# A Minibinder on the Helices and Loops of 3-Methyladenine DNA Glycosylase

The surface that this binder covered on 3-methyladenine DNA glycosylase, a DNA repair enzyme, had two parts. One was a patch of helices and loops, with small and hydrophobic side chains bordered by polar ones. The other, later in the chain, placed a tryptophan and a leucine among charged residues. All structures and binding outcomes below were computed, with no experimental measurement behind them.

Target sequence: MSDPHDILRDDPGIKPLVAEHGELTLEPARDPFERLVVSIVRQQLSIASADAIRERLFERFTVEPSSLRAPSIDALADVGLSERKAETIRNVAVAFEKRGYSRDYFAEHTDGEVVAELTEITGIGPWTAKMFLVYGLGREDVFPVEDLGIRKGMWAVFDDEMDRAAMVERAERWRPYRSIASLYLWRVVD

Starting binder, 66 residues: KEKMTKEEFFEKAVEFYENYKDILERIFDNEGEFFLFIEDVYMAYLHGYSDADEDFDKTVFEELGI

A model of the two together, with the target as the first chain:
Amino acid sequence: MSDPHDILRDDPGIKPLVAEHGELTLEPARDPFERLVVSIVRQQLSIASADAIRERLFERFTVEPSSLRAPSIDALADVGLSERKAETIRNVAVAFEKRGYSRDYFAEHTDGEVVAELTEITGIGPWTAKMFLVYGLGREDVFPVEDLGIRKGMWAVFDDEMDRAAMVERAERWRPYRSIASLYLWRVVD
Amino acid sequence: KEKMTKEEFFEKAVEFYENYKDILERIFDNEGEFFLFIEDVYMAYLHGYSDADEDFDKTVFEELGI
Repeated sequence: MSDPHDILRDDPGIKPLVAEHGELTLEPARDPFERLVVSIVRQQLSIASADAIRERLFERFTVEPSSLRAPSIDALADVGLSERKAETIRNVAVAFEKRGYSRDYFAEHTDGEVVAELTEITGIGPWTAKMFLVYGLGREDVFPVEDLGIRKGMWAVFDDEMDRAAMVERAERWRPYRSIASLYLWRVVD
Repeated sequence: KEKMTKEEFFEKAVEFYENYKDILERIFDNEGEFFLFIEDVYMAYLHGYSDADEDFDKTVFEELGI
């Protein structure tokens, strides 16, 4: 098979979604640091609330590692961030400068290595690292079971009683294109 | 209208957790994770990005997407 969507069409739950939405593709961010910051802002919030905070953050600050490590936690929180998220953004800014993170840096690392490095940063968990893999780096084989939207999609399409382990097992059949399958699952819930 | 204090907001969150515990336990790994979420909702509320003043439960469900 030369097309990821041919693999996905073999799953009777995903096939109708491919027919409905067409052949979805990954569009990795132009700036991985900005995208990681956006993922931190979105932690646990609705898209509407997170977008309002993101807009104010980008209006008040230059979203670059050197620029975001300087403000006080109170100054960052004033855009609507909790202190926890403000600290996490600063920690990420420090890590990007200290570790030399860039698209080229991550190109030398597997998905598992990127997750391991990012989750060492206080405030970054598996959800945020996986969002970064999918949306920041365009990695094609990520199944983010930690995402409530993914779990809702799995419940709607397959079984409303699946636990996370069952979801991970079911997603194995979409390898090596689990990120593309995830795009379809997110469309079910929105 | 005056915004709820942080204490008032969190008191409502405690009641919310008790009232909807079965649903919330499918979403959050533990009670502590729920209150981290509530901190984020409080900040959005405080800055006018969400509207919890007249219907706290509706606002929390909207943030959860349920």

Each mutant was made from the best design so far, called the template, and compared with it.

## The loops and helix contacts

The first mutant carried E54K, a charge reversal at a binder loop residue with no steady target contact. The replacement was predicted to have essentially no effect on binding, and it was not kept. The lysine also found no partner, which probably explains why the charge mattered so little.

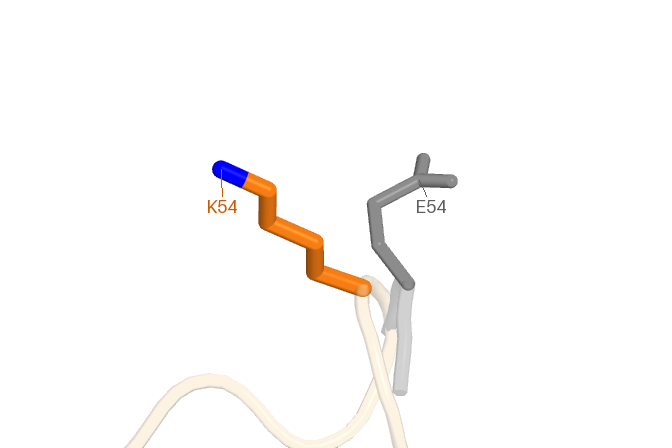
E54K, with no target residue close enough to draw; in close-ups, old side chains are gray, new ones orange and target residues blue. These views use one predicted model apiece and draw its polar contacts as dashes; only those that persist from model to model count as bonds in the text.

The next mutant combined F28L, H47F, E62R and E63V. Binder F28 and E62 had only grazed target Q44 and S46, respectively. Binder H47 had rested on target D78 and G80 and hydrogen-bonded to the D78 backbone, while binder E63 had hydrogen-bonded to target S46 and S49. Predicted binding dropped, and the template stood. No reliable bound structure emerged. Valine cannot make the glutamate's side-chain hydrogen bonds, but any of the replacements could have contributed.

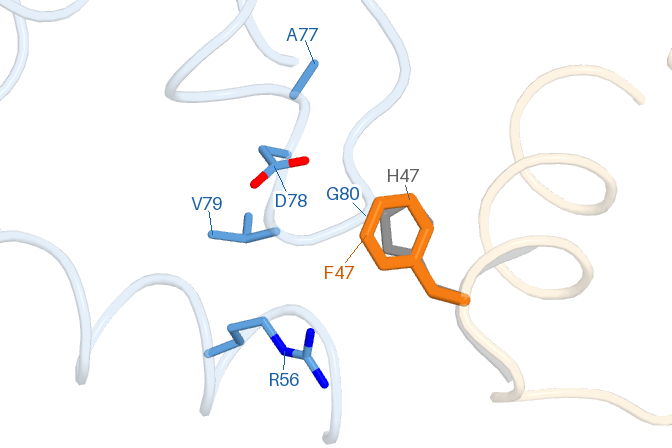
H47F beside target R56, A77, D78, V79 and G80.

I66V shortened the binder's last residue, which had brushed target K152. The prediction was that it did little to binding, so isoleucine stayed. Valine made the same glancing contact, suggesting that the missing carbon had contributed little. A hydrogen bond from the binder's F37 backbone to target Q44 also disappeared, at no evident cost.

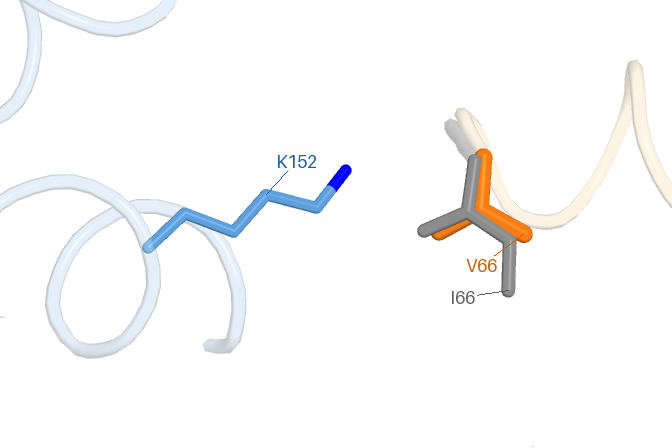
I66V beside target K152.

R26N replaced an arginine in binder helix 1 that lay against target W155 and hydrogen-bonded to the backbone of target D160. This variant was expected to lose much of its affinity and was dropped. Its placement on the target was uncertain. Asparagine was probably too short to cover the tryptophan ring or reach the backbone beyond it.

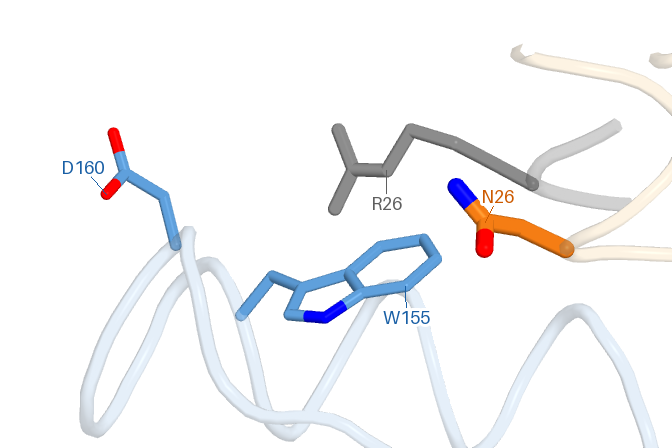
R26N beside target W155 and D160.

## The polar contacts

D29L, D40S, Y49L and G65L came together. Binder D29 had formed a salt bridge with target R164. Binder D40 had paired with target R84 and K85, hydrogen-bonded to S82 and packed against L45. Binder Y49 had touched target A52 and I53 and hydrogen-bonded to R56 and the V79 backbone, while the binder's G65 backbone had bonded to target K152. The combination hurt predicted binding and was set aside. No dependable pose was found. Removing acids that faced basic residues was a plausible cause, although it was not tested separately.

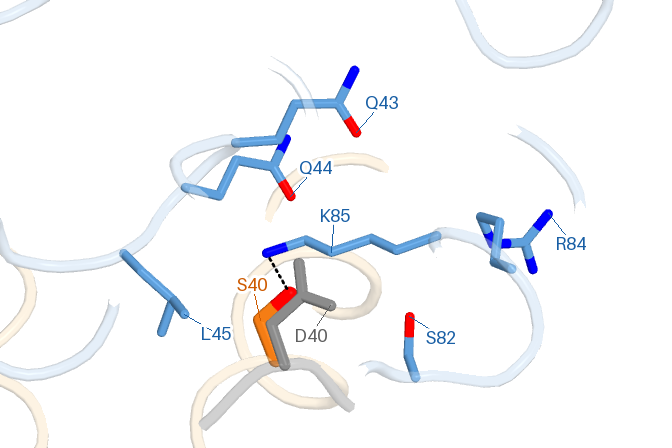
D40S beside target Q43, Q44, L45, S82, R84 and K85.

Another mutant joined E33Y, F37M, H47T and E63D. Binder E33 had skimmed target Q44, against which binder F37 had packed and made its backbone hydrogen bond. Binder H47 and E63 still held their starting contacts, at target D78 and G80 and at target S46 and S49. The set weakened modelled binding, leaving the template unchanged. The bound arrangement was again unresolved. Aspartate keeps the charge of glutamate but might have fallen short of the serines, though the accompanying replacements prevent a firm conclusion.

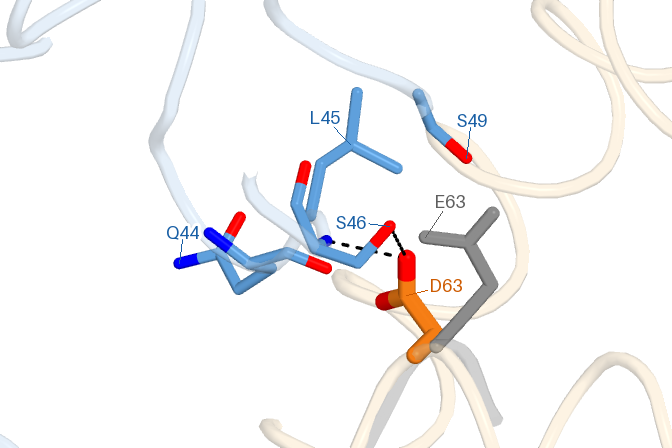
E63D beside target Q44, L45, S46 and S49.

## The face of helix 2 and its surroundings

A44V enlarged an alanine in binder helix 2 that had scarcely reached target S49 and G80. It improved predicted binding and became the template. Valine packed against target L45 and S49, and its extra methyl groups probably filled space that alanine had left open. The gain came despite loss of the binder's F37 backbone bond to target Q44.

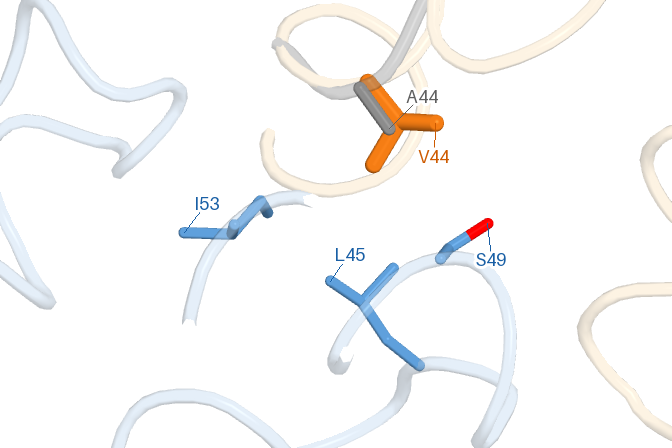
A44V beside target L45, S49 and I53.

H47A removed the ring that had packed on target D78 and G80 and bonded to the D78 backbone. Computed binding stayed about level, and histidine was retained. Alanine only brushed target G80, so the histidine's contacts apparently brought little net benefit. A hydrogen bond near the surface can be worth little when water offers an alternative.

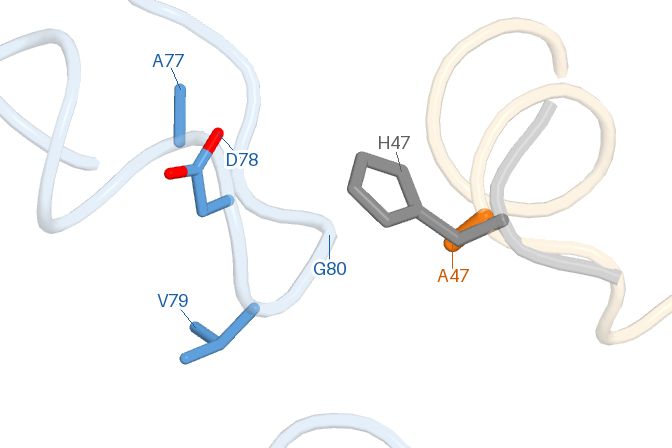
H47A beside target A77, D78, V79 and G80.

E39D and F61K altered residues in binder helices 2 and 3 that had no steady target contact. The pair was predicted to enhance binding, and both were carried forward. Binder D39 grazed target S82, binder K61 stayed out of contact, and the binder's F37 backbone bond to target Q44 returned. These small differences did not clearly explain the gain.

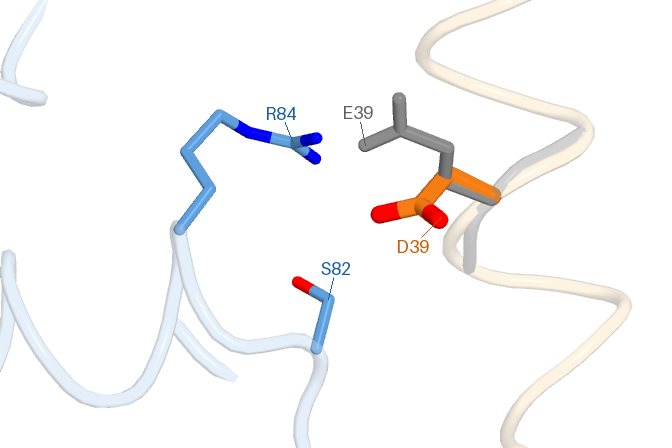
E39D beside target S82 and R84.

The following mutant carried D39E, M43Q and E63R. Binder D39 had lightly touched target S82, binder M43 had lain across target G80, L81 and S82, and binder E63 had bonded to target S46 and S49. A large loss of affinity was predicted, and the mutant was discarded. It gave no trustworthy pose. Exchanging a hydrogen-bond acceptor for a long, positive donor at position 63 could have disrupted the serine contacts, but the blame could not be apportioned.

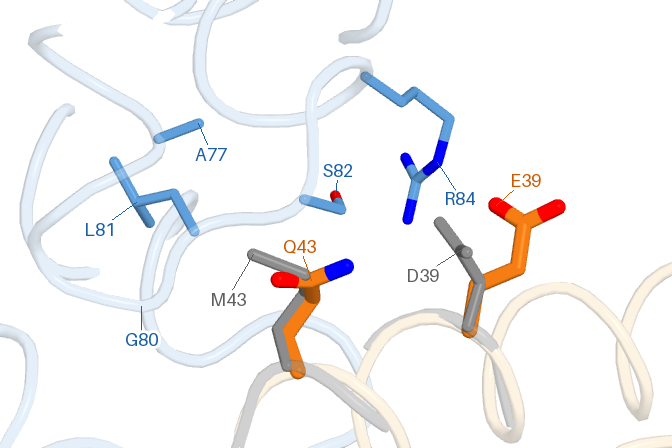
M43Q and D39E beside target A77, G80, L81, S82 and R84.

## The C-terminal end and helix 2

L64F changed a residue in binder helix 3 whose backbone hydrogen-bonded to target K152. The change hurt computed binding, so leucine remained. The backbone bond survived and the ring gained no contact, leaving the loss unexplained by the interface.

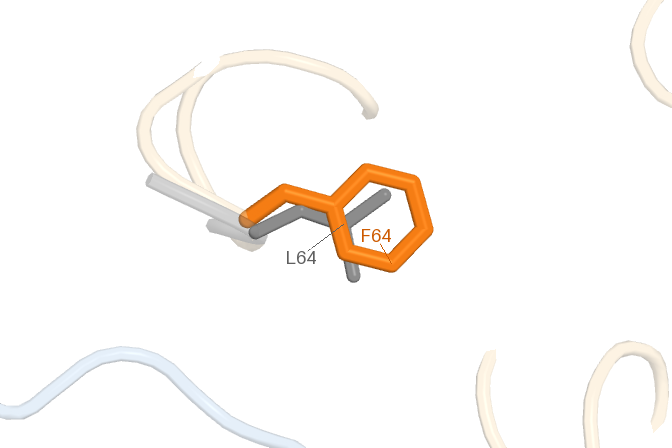
L64F, with no target residue close enough to draw.

V44M, G65D and I66W were tested together. Binder V44 had packed on target L45 and S49, the binder's G65 backbone had bonded to target K152, and binder I66 had grazed that lysine. The set greatly weakened predicted binding and was not adopted. Methionine touched target S49 and I53 but left L45. Binder D65 lost the backbone bond, and binder W66 made no steady contact. Binder M43 and H47 both lost their packing on target G80, and new hydrogen bonds from binder E33 and Y49 evidently did not compensate. The longer methionine may have displaced helix 2, although the changes at the tail could also have mattered.

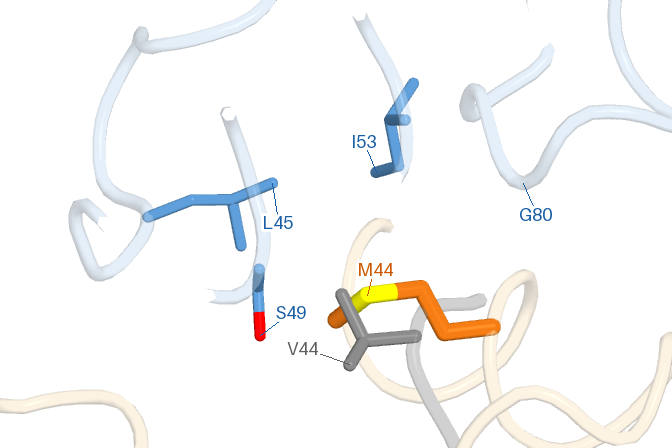
V44M beside target L45, S49, I53 and G80.

K1G, L36Q, M43G and H47V formed the next mutant. Binder K1 had no steady contact, and binder L36 had rested on target R84. Binder M43 had covered target G80 to S82, and binder H47 had engaged target D78 and G80. The combination improved predicted binding and became the template. Binder G1 remained free, binder Q36 brushed target Q44 and R84, and binder G43 only grazed target G80. Binder V47 packed on target R56 and G80, and binder V44 now reached target I53. Meanwhile, binder Y49 lost its packing on target I53 and its bond to R56, and the binder's F37 backbone bond vanished again. Smaller side chains may have let helix 2 settle more snugly, but no single replacement could be credited.

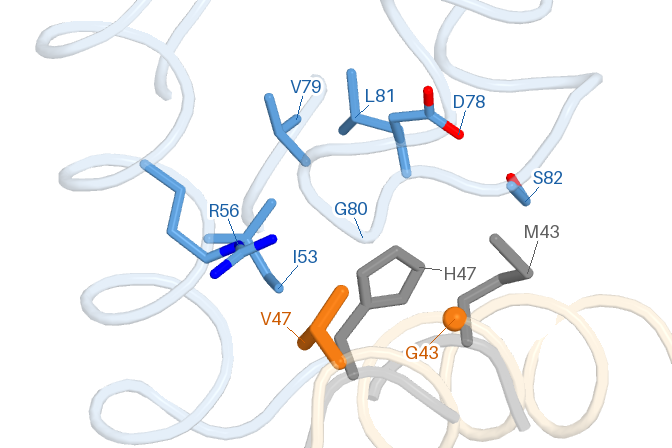
H47V and M43G beside target I53, R56, D78, V79, G80, L81 and S82.

## The contacts at target Q44 and L148

F37K replaced the binder's aromatic ring against target Q44. Modelled binding fell, and phenylalanine was kept. Lysine still packed on target Q44 and hydrogen-bonded to its backbone. Binder D40 also gained packing there, and the binder's I27 backbone bonded to target R164. The added contacts did not explain the loss; perhaps a flexible, charged chain was costlier to bury than the ring.

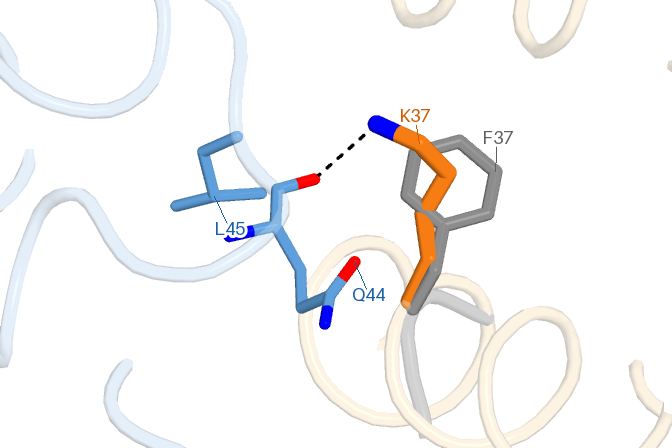
F37K beside target Q44 and L45.

I27Q, S50V and V60I came together. Binder I27 had packed on target L148 and made a backbone hydrogen bond to R151, while binder S50 and V60 had no steady contacts. Predicted binding was enhanced, and all three were retained. Binder Q27 kept the packing on target L148 without the R151 bond, binder V50 grazed target S49, and binder I60 remained out of contact. The contacts offered no clear reason for the gain.

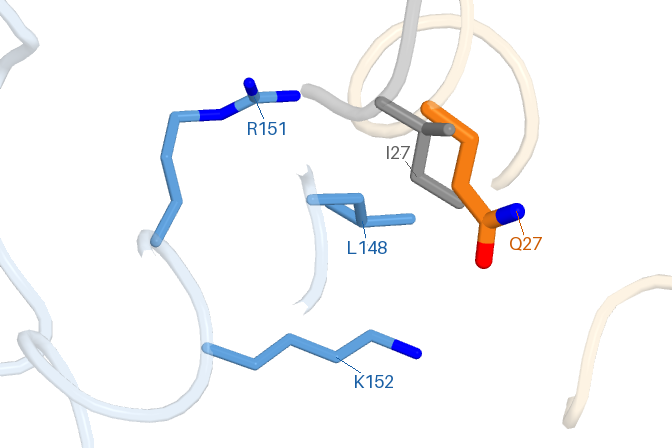
I27Q beside target L148, R151 and K152.

## The assembled interface

This last template was the best design overall, with a confidently modelled interface and far better predicted binding than the start. It carried K1G, I27Q, L36Q, E39D, M43G, A44V, H47V, S50V, V60I and F61K.

Final binder: GEKMTKEEFFEKAVEFYENYKDILERQFDNEGEFFQFIDDVYGVYLVGYVDADEDFDKTIKEELGI

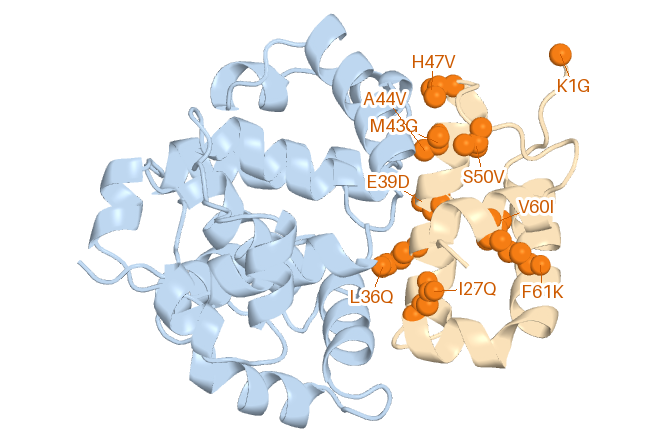
The final complex, with the target pale blue, the binder pale orange and side chains differing from the start shown as orange spheres.

## What the target wants

The predictions favored compact side chains on binder helix 2. Valine at position 44, against target L45, S49 and I53, was the only replacement to improve predicted binding on its own. Position 47 did not need histidine, and valine there accompanied glycine at 43 in the best design. Single replacements also supported arginine over asparagine at binder position 26, against target W155, and phenylalanine over lysine at 37, against target Q44.

The favored design kept acids at binder D29, facing target R164, at binder D40, facing target R84 and K85, and at binder E63, facing target S46 and S49. It also kept binder Y49 on target A48, S49 and A52. Every mutant that altered these residues fared worse, though always alongside other replacements. At binder position 27, both isoleucine and glutamine could cover target L148.

The predictions argued against shortening binder R26 to asparagine, putting lysine at 37 or phenylalanine at 64, and combining methionine at 44 with a bulkier tail. They gave little reason to add hydrogen bonds for their own sake, since several were lost as predicted binding improved.